# Substitutions in a nanobody against a Knr4/Smi1-like protein

The target is a Knr4/Smi1-like domain-containing protein from Desulfatibacillum.

Target sequence: MTLKSRRVQTVEKELGIELHPQYVKYLDQYGYYCSGYVEVFGYTEKFIGIDGYPCIIFTTKRLKDTYHLGPNHLLIAHTEDSDYVAVLDNDTGEVFETDINGERTLVASSFDEWFAMVRKRGYI

Starting nanobody, numbered sequentially along the chain: QVQLVESGGGLVQAGGSLRLSCAASGFTVSRAHTYWYRQAPGKEREWVAAIIRFLGLTEYADSVKGRFTISRDNAKNTVYLQMNSLKPEDTAVYYCYVLGEDEYWGQGTQVTVSA

Predicted structure:
């Protein structure tokens, strides 16, 4: 049995969801990742008191209706084109892109695949 | 060697205005999220405003919404906090904070608002 970190506990409590294991691993290892044009939303203790970017709680709650997010979706990044966001489905582990019209395009079969891809190519 | 240098603080009467500057060197300020924090004597440091990397969307704490405006001048590599309708409770040391690949804090600038 693996105890959940304080980061994971806080995000799950605030969003009312159970996080996908690959995103849990991401939070535990990075909390928040930013390198060049690759920014992946997350949560660290440094975000206490910030009501805004790049906190995953903020992006997922504030923009839920704007991007038609389902109850188990995490808004994990803005794409380079700015009209689209990357969304993790916590149930399936899949990552899709969507816009304000709610049209979804699958871009990776897992969070780990997506995260490796964007880091290698240098943009989201 | 990154530096953040705040300036523009001082003494001002209630109802007055000040503009704080956060001049960045050693990195491009638009590539980071920039926040203003403040700390009054005997109180915890609190977040005031944010401007996000690249897109420049802004967010404000409820206590300053409508009175303070954060902005960024990329040519000068500087972030500003325009503070209007100042109140004695705005008295604090104001800190610039950036978050991106790394994080940095400025040294702070004192703002004192007299009745």
């Amino acid at each position: 049995m693996t105890l959940k970190s304080r980061r994971v506990q806080t995000v799950e409590k605030e969003l009312g969801i159970e996080l996908h294991p690959q995103y849990v691993k991401y939070l535990d290892q990075y909390g928040y990742y930013c390198s060049g044009y690759v920014e992946v939303f997350g949560y660290t203790e440094k975000f206490i008191g910030i009501d805004g970017y790049p906190c995953i709680i903020f992006t997922t709650k504030r923009l839920k209706d704007t991007y038609h997010l389902g109850p188990n979706h995490l808004l994990i990044a803005h794409t380079e084109d700015s009209d689209y966001v990357a969304v993790l489905d916590n149930d399936t582990g899949e990552v899709f892109e969507t816009d304000i019209n709610g049209e979804r395009t699958l871009v990776a079969s897992s969070f780990d695949e997506w995260f490796a891809m964007v880091r290698k190519r240098g943009y989201i | 060697q990154v530096q953040l240098v705040e300036s523009g603080g001082g003494l001002v009467q209630a109802g007055g205005s000040l503009r704080l500057s956060c001049a960045a060197s050693g990195f491009t300020v638009s590539r980071a999220h920039t926040y203003w924090y403040r700390q009054a004597p005997g109180k915890e440091r609190e977040w005031v405003a944010a401007i996000i990397r690249f897109l420049g969307l802004t967010e404000y704490a409820d206590s300053v919404k409508g009175r303070f405006t954060i902005s960024r001048d990329n040519a000068k590599n500087t972030v500003y906090l325009q503070m209007n309708s100042l109140k004695p409770e705005d008295t604090a040391v104001y800190y610039c904070y950036v978050l991106g690949e790394d994080e940095y804090w400025g040294q702070g600038t004192q703002v004192t608002v007299s009745a």

Every structure and outcome here is a model's prediction, plausible but untested by experiment.

## 1. H33R + L99I

The starting nanobody is our first baseline. Its H33, in CDR1, hydrogen-bonds to target E39 and lies against P54, while L99, in CDR3, nestles among target Y32, F47 and P54. How does H33R + L99I change predicted affinity?

It lowers it sharply, and the model cannot place the binder reliably. Arginine may be too long for the site, or isoleucine may branch too near the backbone, but the pair does not tell us which.

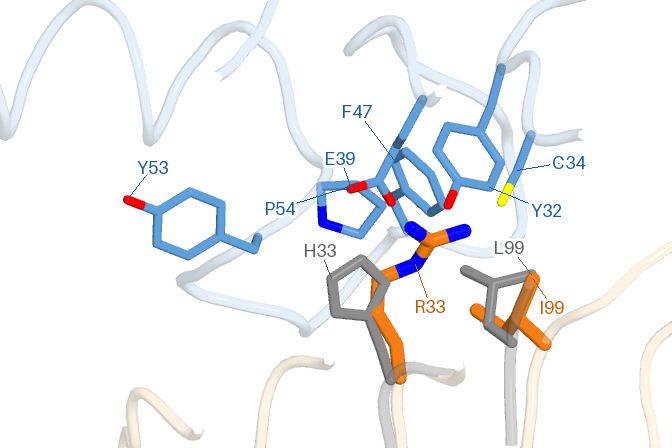
H33R + L99I laid onto the earlier pose near target Y32, E39, F47 and P54, with old side chains gray, new ones orange and target residues blue. Here and below, any dashes link polar atoms that lie close in one sampled model; some don't hold up in repeat predictions, and the text doesn't count them.

## 2. Y97H + L99D

In CDR3, Y97 only grazes target K46, and L99 fills the patch formed by target Y32, F47 and P54. Is Y97H + L99D predicted to bind more strongly or more weakly than the baseline?

Far more weakly, again without a dependable pose. Burying aspartate's charge among nonpolar rings is probably costly, though Y97H may contribute.

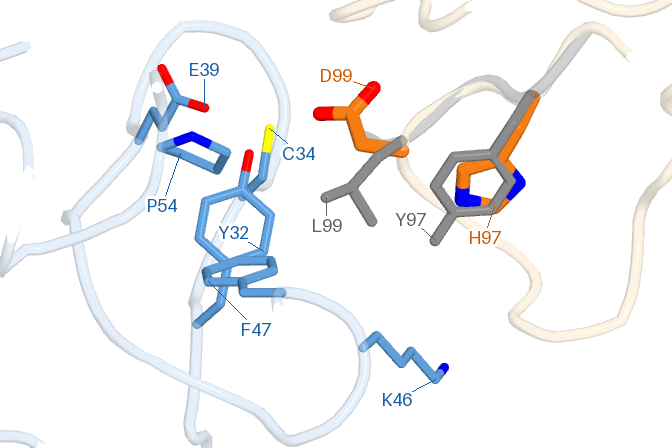
Y97H + L99D laid onto the earlier pose near target Y32, K46, F47 and P54.

## 3. R31S + L57D

R31 in CDR1 brushes target G36 and Y37, and L57 in CDR2 brushes target Y53. Up, down or flat: where does predicted binding go after R31S + L57D?

It stays about flat, so we keep the baseline. Neither new residue holds a contact, although binder L55 now meets target S82. The old side chains probably contributed little.

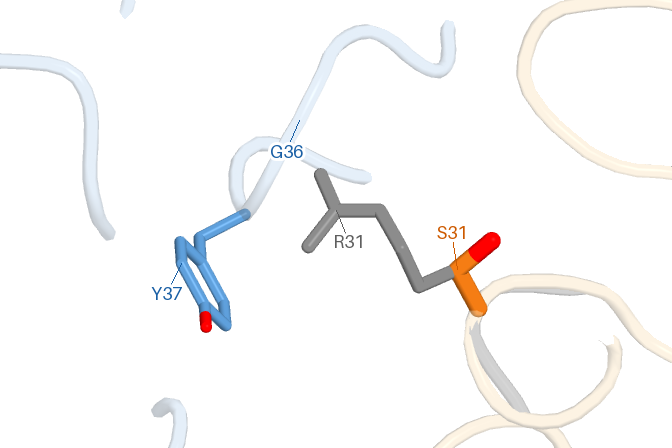
R31S beside target G36 and Y37.

## 4. R31K + L57P

Take the same residues, with their faint contacts to target G36, Y37 and Y53. What does R31K + L57P do to predicted affinity?

It lowers it. Neither replacement engages the target, and binder Y97 gains target I50 while binder E103 loses its packing on target K46. Proline may strain the CDR2 backbone, but its effect is not isolated.

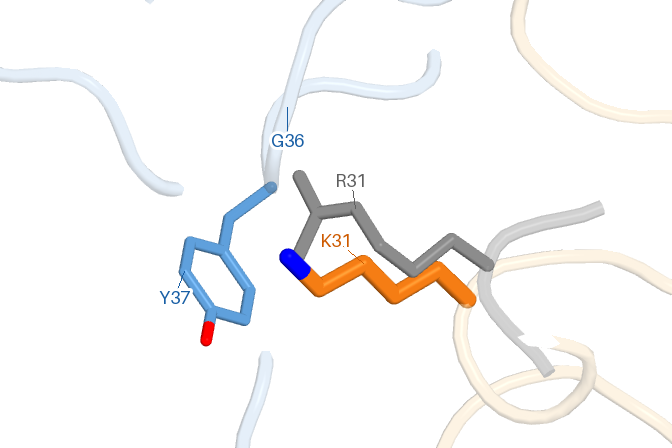
R31K beside target G36 and Y37.

## 5. Y97W + E103D

Binder Y97 hardly reaches target K46, whereas E103, also in CDR3, rests against that lysine and forms a salt bridge with it. Should we expect Y97W + E103D to be stronger or weaker than the baseline?

Stronger, in the model, and it becomes the new baseline. W97 spreads across target K46, F47 and I50, and the shorter D103 keeps both the packing and the salt bridge. Tryptophan's broad ring plausibly covers more nonpolar surface, though the gain belongs to the pair.

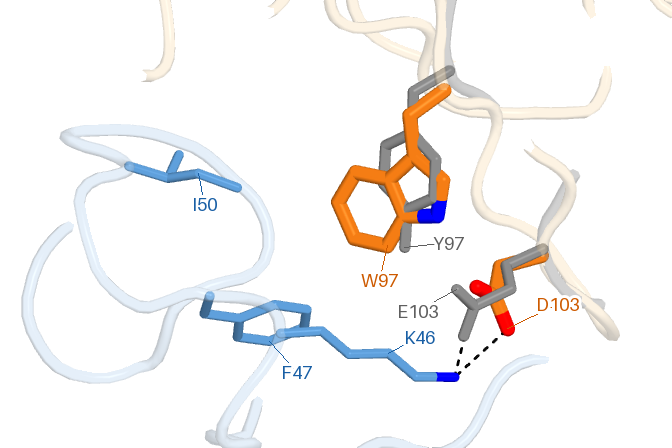
Y97W + E103D beside target K46, F47 and I50.

## 6. Y35R + G100D

Binder Y35, in CDR1, leans on target I50 and hydrogen-bonds to the backbone of target Y53. G100, in CDR3, skims target Y32 and C34. Does computed binding go up, down or stay flat with Y35R + G100D?

Far down, with no trustworthy pose. Arginine brings charge beside a nonpolar residue, and aspartate adds a side chain where there may be little room. Either could be responsible.

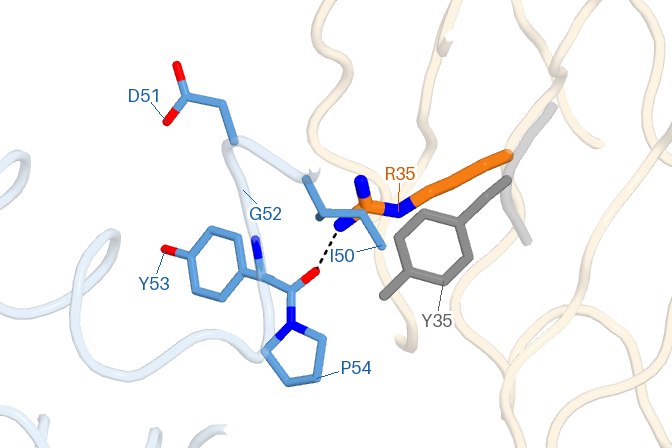
Y35R near target I50, D51, G52, Y53 and P54.

## 7. Y35L

Now Y35 changes alone, exchanging the ring that touches target I50 and bonds to the Y53 backbone for a leucine. How does Y35L alter predicted affinity?

It reduces it. The binder shifts, and L35 settles on target G52 and Y53. New contacts form, including a hydrogen bond from binder Y37 to the backbone of target D51, but packing on target S35, K46 and F58 by binder E101, D103 and E59 is lost. Tyrosine's shape and hydroxyl together seem to set the pose.

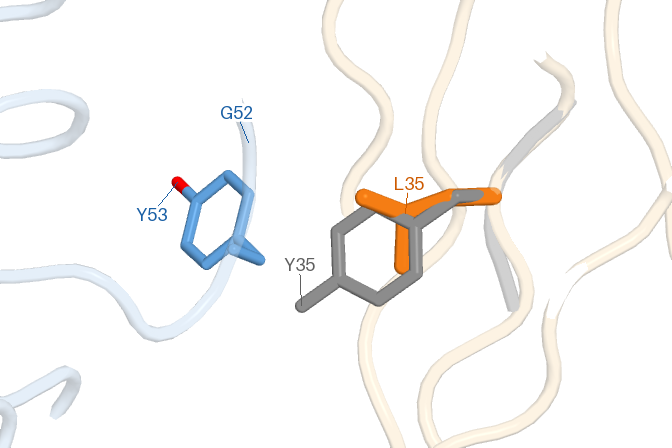
Y35L near target G52 and Y53, with the old binder laid onto the new pose.

## 8. Y35R + E101Q

Besides Y35, with its hold on target I50 and Y53, consider E101 in CDR3, which touches target S35 and hydrogen-bonds to it and to the G36 backbone. Is Y35R + E101Q a stronger or weaker binder in the model?

Much weaker. R35 actually reproduces tyrosine's contacts, while Q101 bonds instead to the backbone of target Y32 and C34. Binder W47, E59 and W97 lose packing on target D51, F58 and F47, respectively. Keeping local contacts may not preserve the wider fit, though we cannot divide the blame.

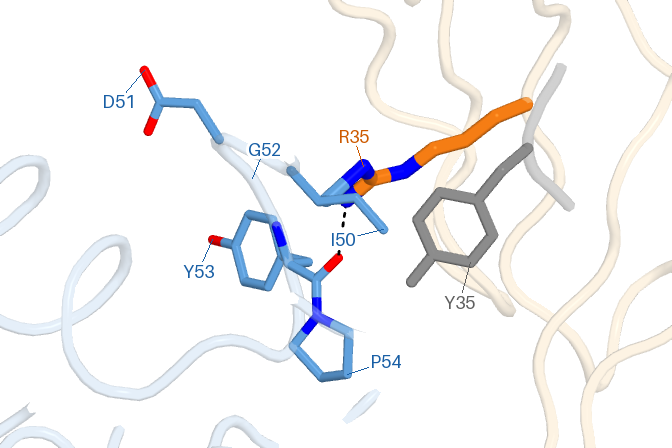
Y35R near target I50, G52 and Y53.

## 9. R53Y + G100A

Binder R53, in CDR2, forms a salt bridge with target E39 and a hydrogen bond to the G36 backbone. G100 sits lightly against target Y32 and C34. Up, down or flat for predicted binding after R53Y + G100A?

Steeply down, and the pose becomes uncertain. Tyrosine cannot supply arginine's positive charge, and even alanine's methyl might crowd position 100.

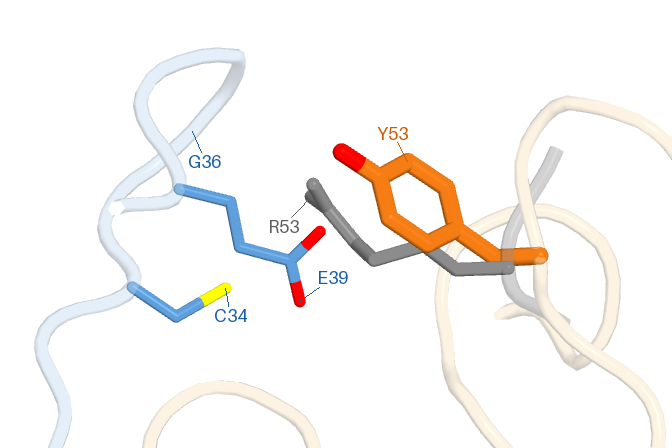
R53Y laid onto the earlier pose near target C34, G36 and E39.

## 10. E59D + D103M

Binder E59, in CDR2, lies against target F58 and pairs with R62, both in helix. D103 holds its salt bridge to target K46. What happens to predicted affinity with E59D + D103M?

It falls a long way. The binder moves, with D59 keeping target R62 but bonding to target Y53, and M103 turning to target Y32 and F47. Binder Y35 loses its original contacts, and H33 leaves target P54. The shorter acid or the missing K46 salt bridge could each drive this rearrangement.

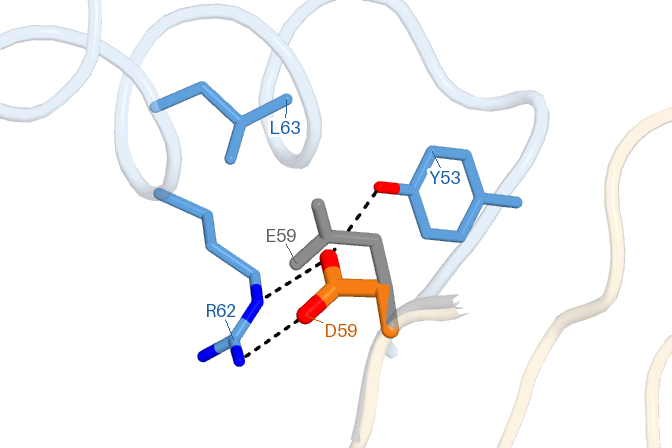
E59D near target Y53, R62 and L63, with the old binder laid onto the new pose.

## 11. R31L

Binder R31 still only grazes target G36 and Y37. Is R31L expected to be stronger or weaker than the baseline?

Neither, as the model puts them about on par, and the baseline stays. L31 finds no lasting contact, and binder E101 loses its bond to the target G36 backbone at no evident cost. Nonpolar character alone seems insufficient here.

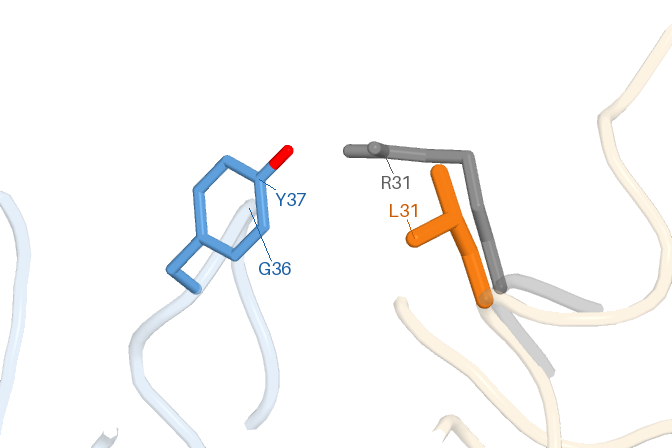
R31L beside target G36 and Y37.

## 12. R53H + L57Q

Binder R53 engages target E39 and the G36 backbone, while L57 now has no consistent contact. Does modelled binding rise, fall or hold with R53H + L57Q?

It falls heavily, leaving no convincing pose. Histidine is shorter than arginine and mostly neutral, so it probably cannot do the same job. Both variants that replace R53 fare badly, although neither changes it alone.

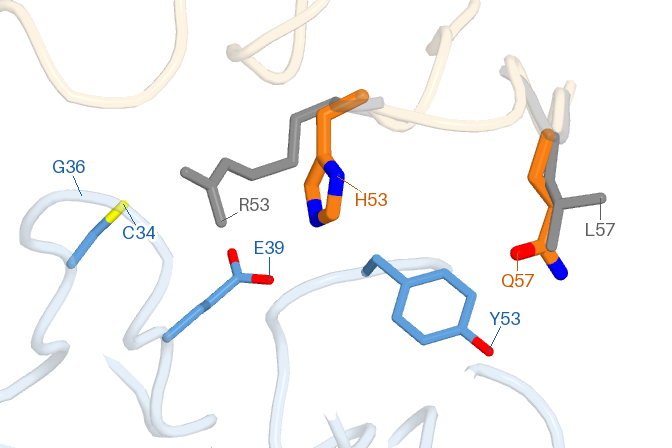
R53H + L57Q laid onto the earlier pose near target G36, E39 and Y53.

## 13. R31K + L57N

Here again are binder R31, just reaching target G36 and Y37, and the unengaged L57. How does R31K + L57N change predicted affinity?

It raises it, and this variant becomes the baseline. Neither new residue touches the target consistently, so the contacts do not explain the gain. R31K also appeared in variant 4, which casts suspicion on that variant's proline, though the baseline differed.

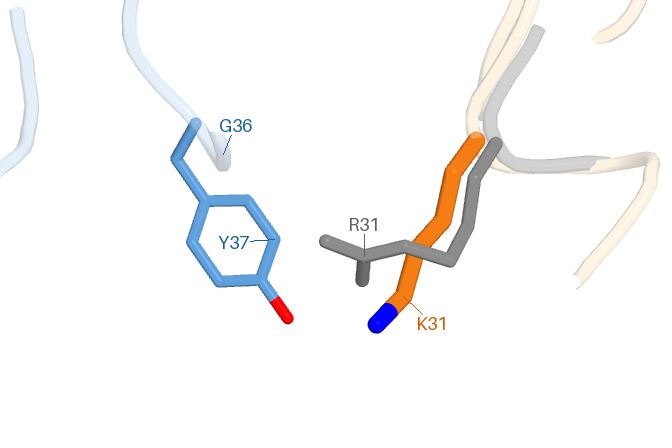
R31K beside target G36 and Y37.

## 14. I52F

Binder I52, in CDR2, rests on target Y53. Does the model make I52F a stronger or a weaker binder?

Stronger, so we carry it forward. F52 covers target G52 as well as Y53, and a flat ring probably suits the backbone that a glycine leaves exposed. Binder E59 also picks up a salt bridge with target R62, despite coming near the like charge of target D51.

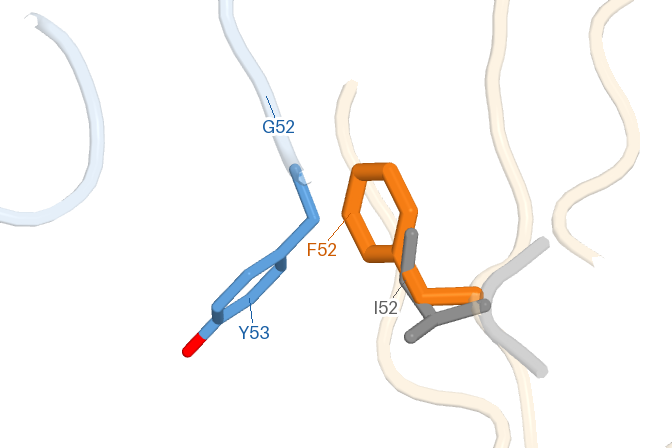
I52F beside target G52 and Y53.

## 15. E59D

Binder E59 now touches target F58, pairs with R62 and sits close to D51. With E59D alone, is predicted binding up, down or flat?

Far down. As in variant 10, D59 keeps target R62 and bonds to target Y53, the pose shifts, binder H33 leaves target P54, and binder Y35 loses its I50 packing and backbone bond. Removing one methylene is enough, perhaps because the shorter acid reaches its partner only by moving the whole binder.

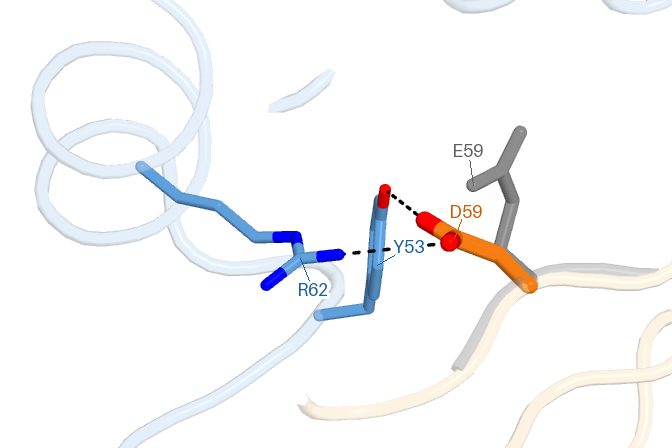
E59D near target Y53 and R62, with the old binder laid onto the new pose.

## 16. F54S

Binder F54, in CDR2, sets its ring against target Y37. What does F54S do to expected affinity?

It lowers it. S54 makes no stable contact, and neighboring R53 loses its hydrogen bond to the target G36 backbone. The ring probably both covers the tyrosine and steadies its own loop.

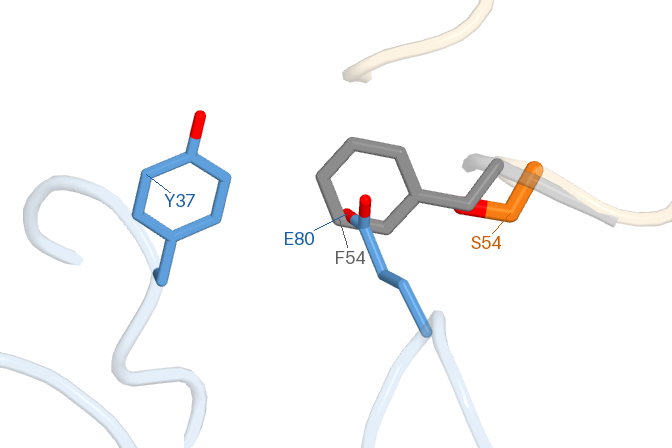
F54S near target Y37 and E80.

## 17. H33Y

Binder H33 hydrogen-bonds to target E39 and touches P54. Is H33Y predicted to be stronger or weaker than the baseline?

Far weaker, with no reliable placement on the target. Tyrosine can also donate a hydrogen bond, but from farther out. This site likely needs a compact donor, which would fit the result with arginine in variant 1.

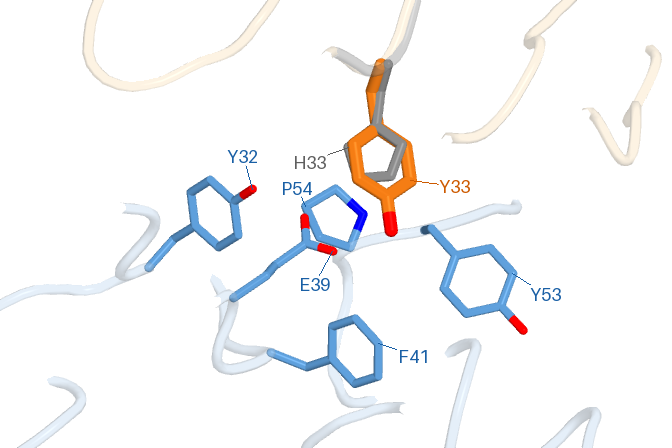
H33Y laid onto the earlier pose near target Y32, E39, F41, Y53 and P54.

## 18. K31W

Binder K31 has no settled contact with the target. Up, down or flat: what does the model predict for K31W?

Up, and the variant becomes the baseline. W31 lies against target G36 and Y37, which serine, lysine and leucine never held. A large, rigid ring seems to have the reach and surface that this loop requires.

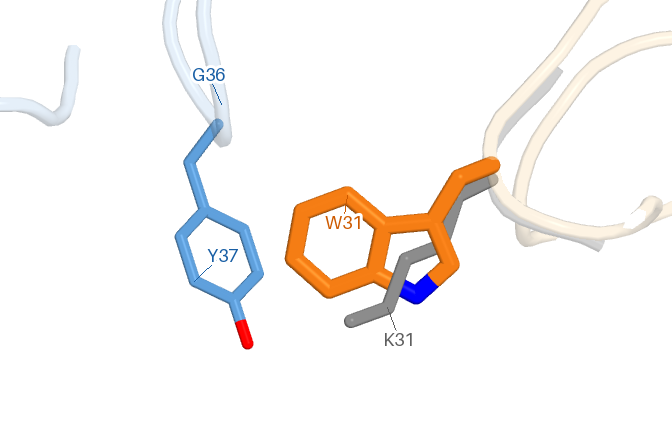
K31W beside target G36 and Y37.

## 19. F52I

Binder F52 spans target G52 and Y53. How does F52I, restoring the original residue, change predicted affinity?

It lowers it. I52 touches only target Y53, and binder E59 draws away from target D51, F58 and R62. This mirrors variant 14 and suggests that the ring helps both directly and by positioning E59.

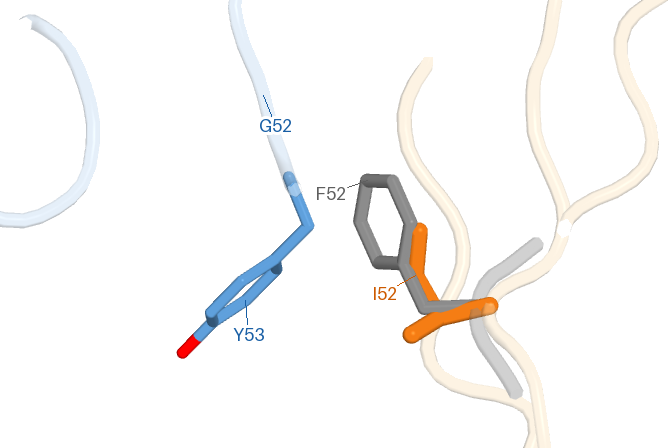
F52I beside target G52 and Y53.

## What this target wants

The best design is variant 18, which carries R31W + I52F + L57N + Y97W + E103D. It has a confidently modelled interface and is predicted to bind far better than the start.

Final sequence: QVQLVESGGGLVQAGGSLRLSCAASGFTVSWAHTYWYRQAPGKEREWVAAIFRFLGNTEYADSVKGRFTISRDNAKNTVYLQMNSLKPEDTAVYYCWVLGEDDYWGQGTQVTVSA

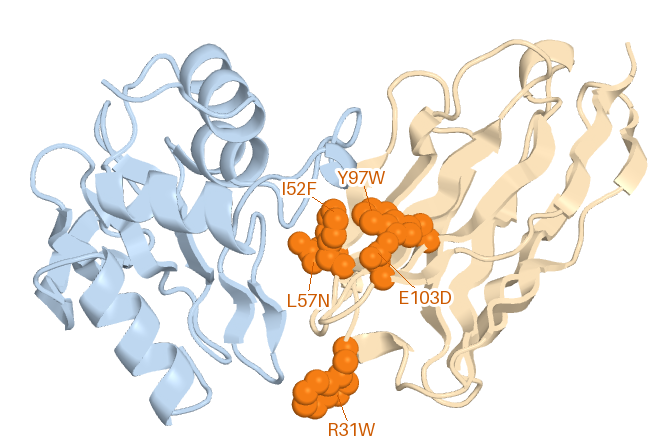
The whole final complex, with the target pale blue, the binder pale orange and side chains that differ from the start as orange spheres.

The predictions favor aromatic rings over the target's loops: binder W31 and F54 at target G36 and Y37, F52 over target G52 and Y53, and W97 across target K46, F47 and I50. Binder L99 supplies nonpolar packing on target Y32, F47 and P54, and the framework's Y37 and W47 help cover target I50.

They also favor polar side chains of particular lengths: binder H33 for target E39, Y35 for the target Y53 backbone, R53 for the target G36 backbone, glutamate at 59 for target R62, and an acid at 103 for target K46. Binder E101 remains against target C34 and S35.

The clearest things to avoid, each tested alone in the model, are tyrosine at binder position 33, aspartate at 59, and the loss of a ring at 35, 52 or 54. Replacing R53, L99 or G100, or putting proline at 57, also looks unfavorable, though that evidence comes only from paired substitutions.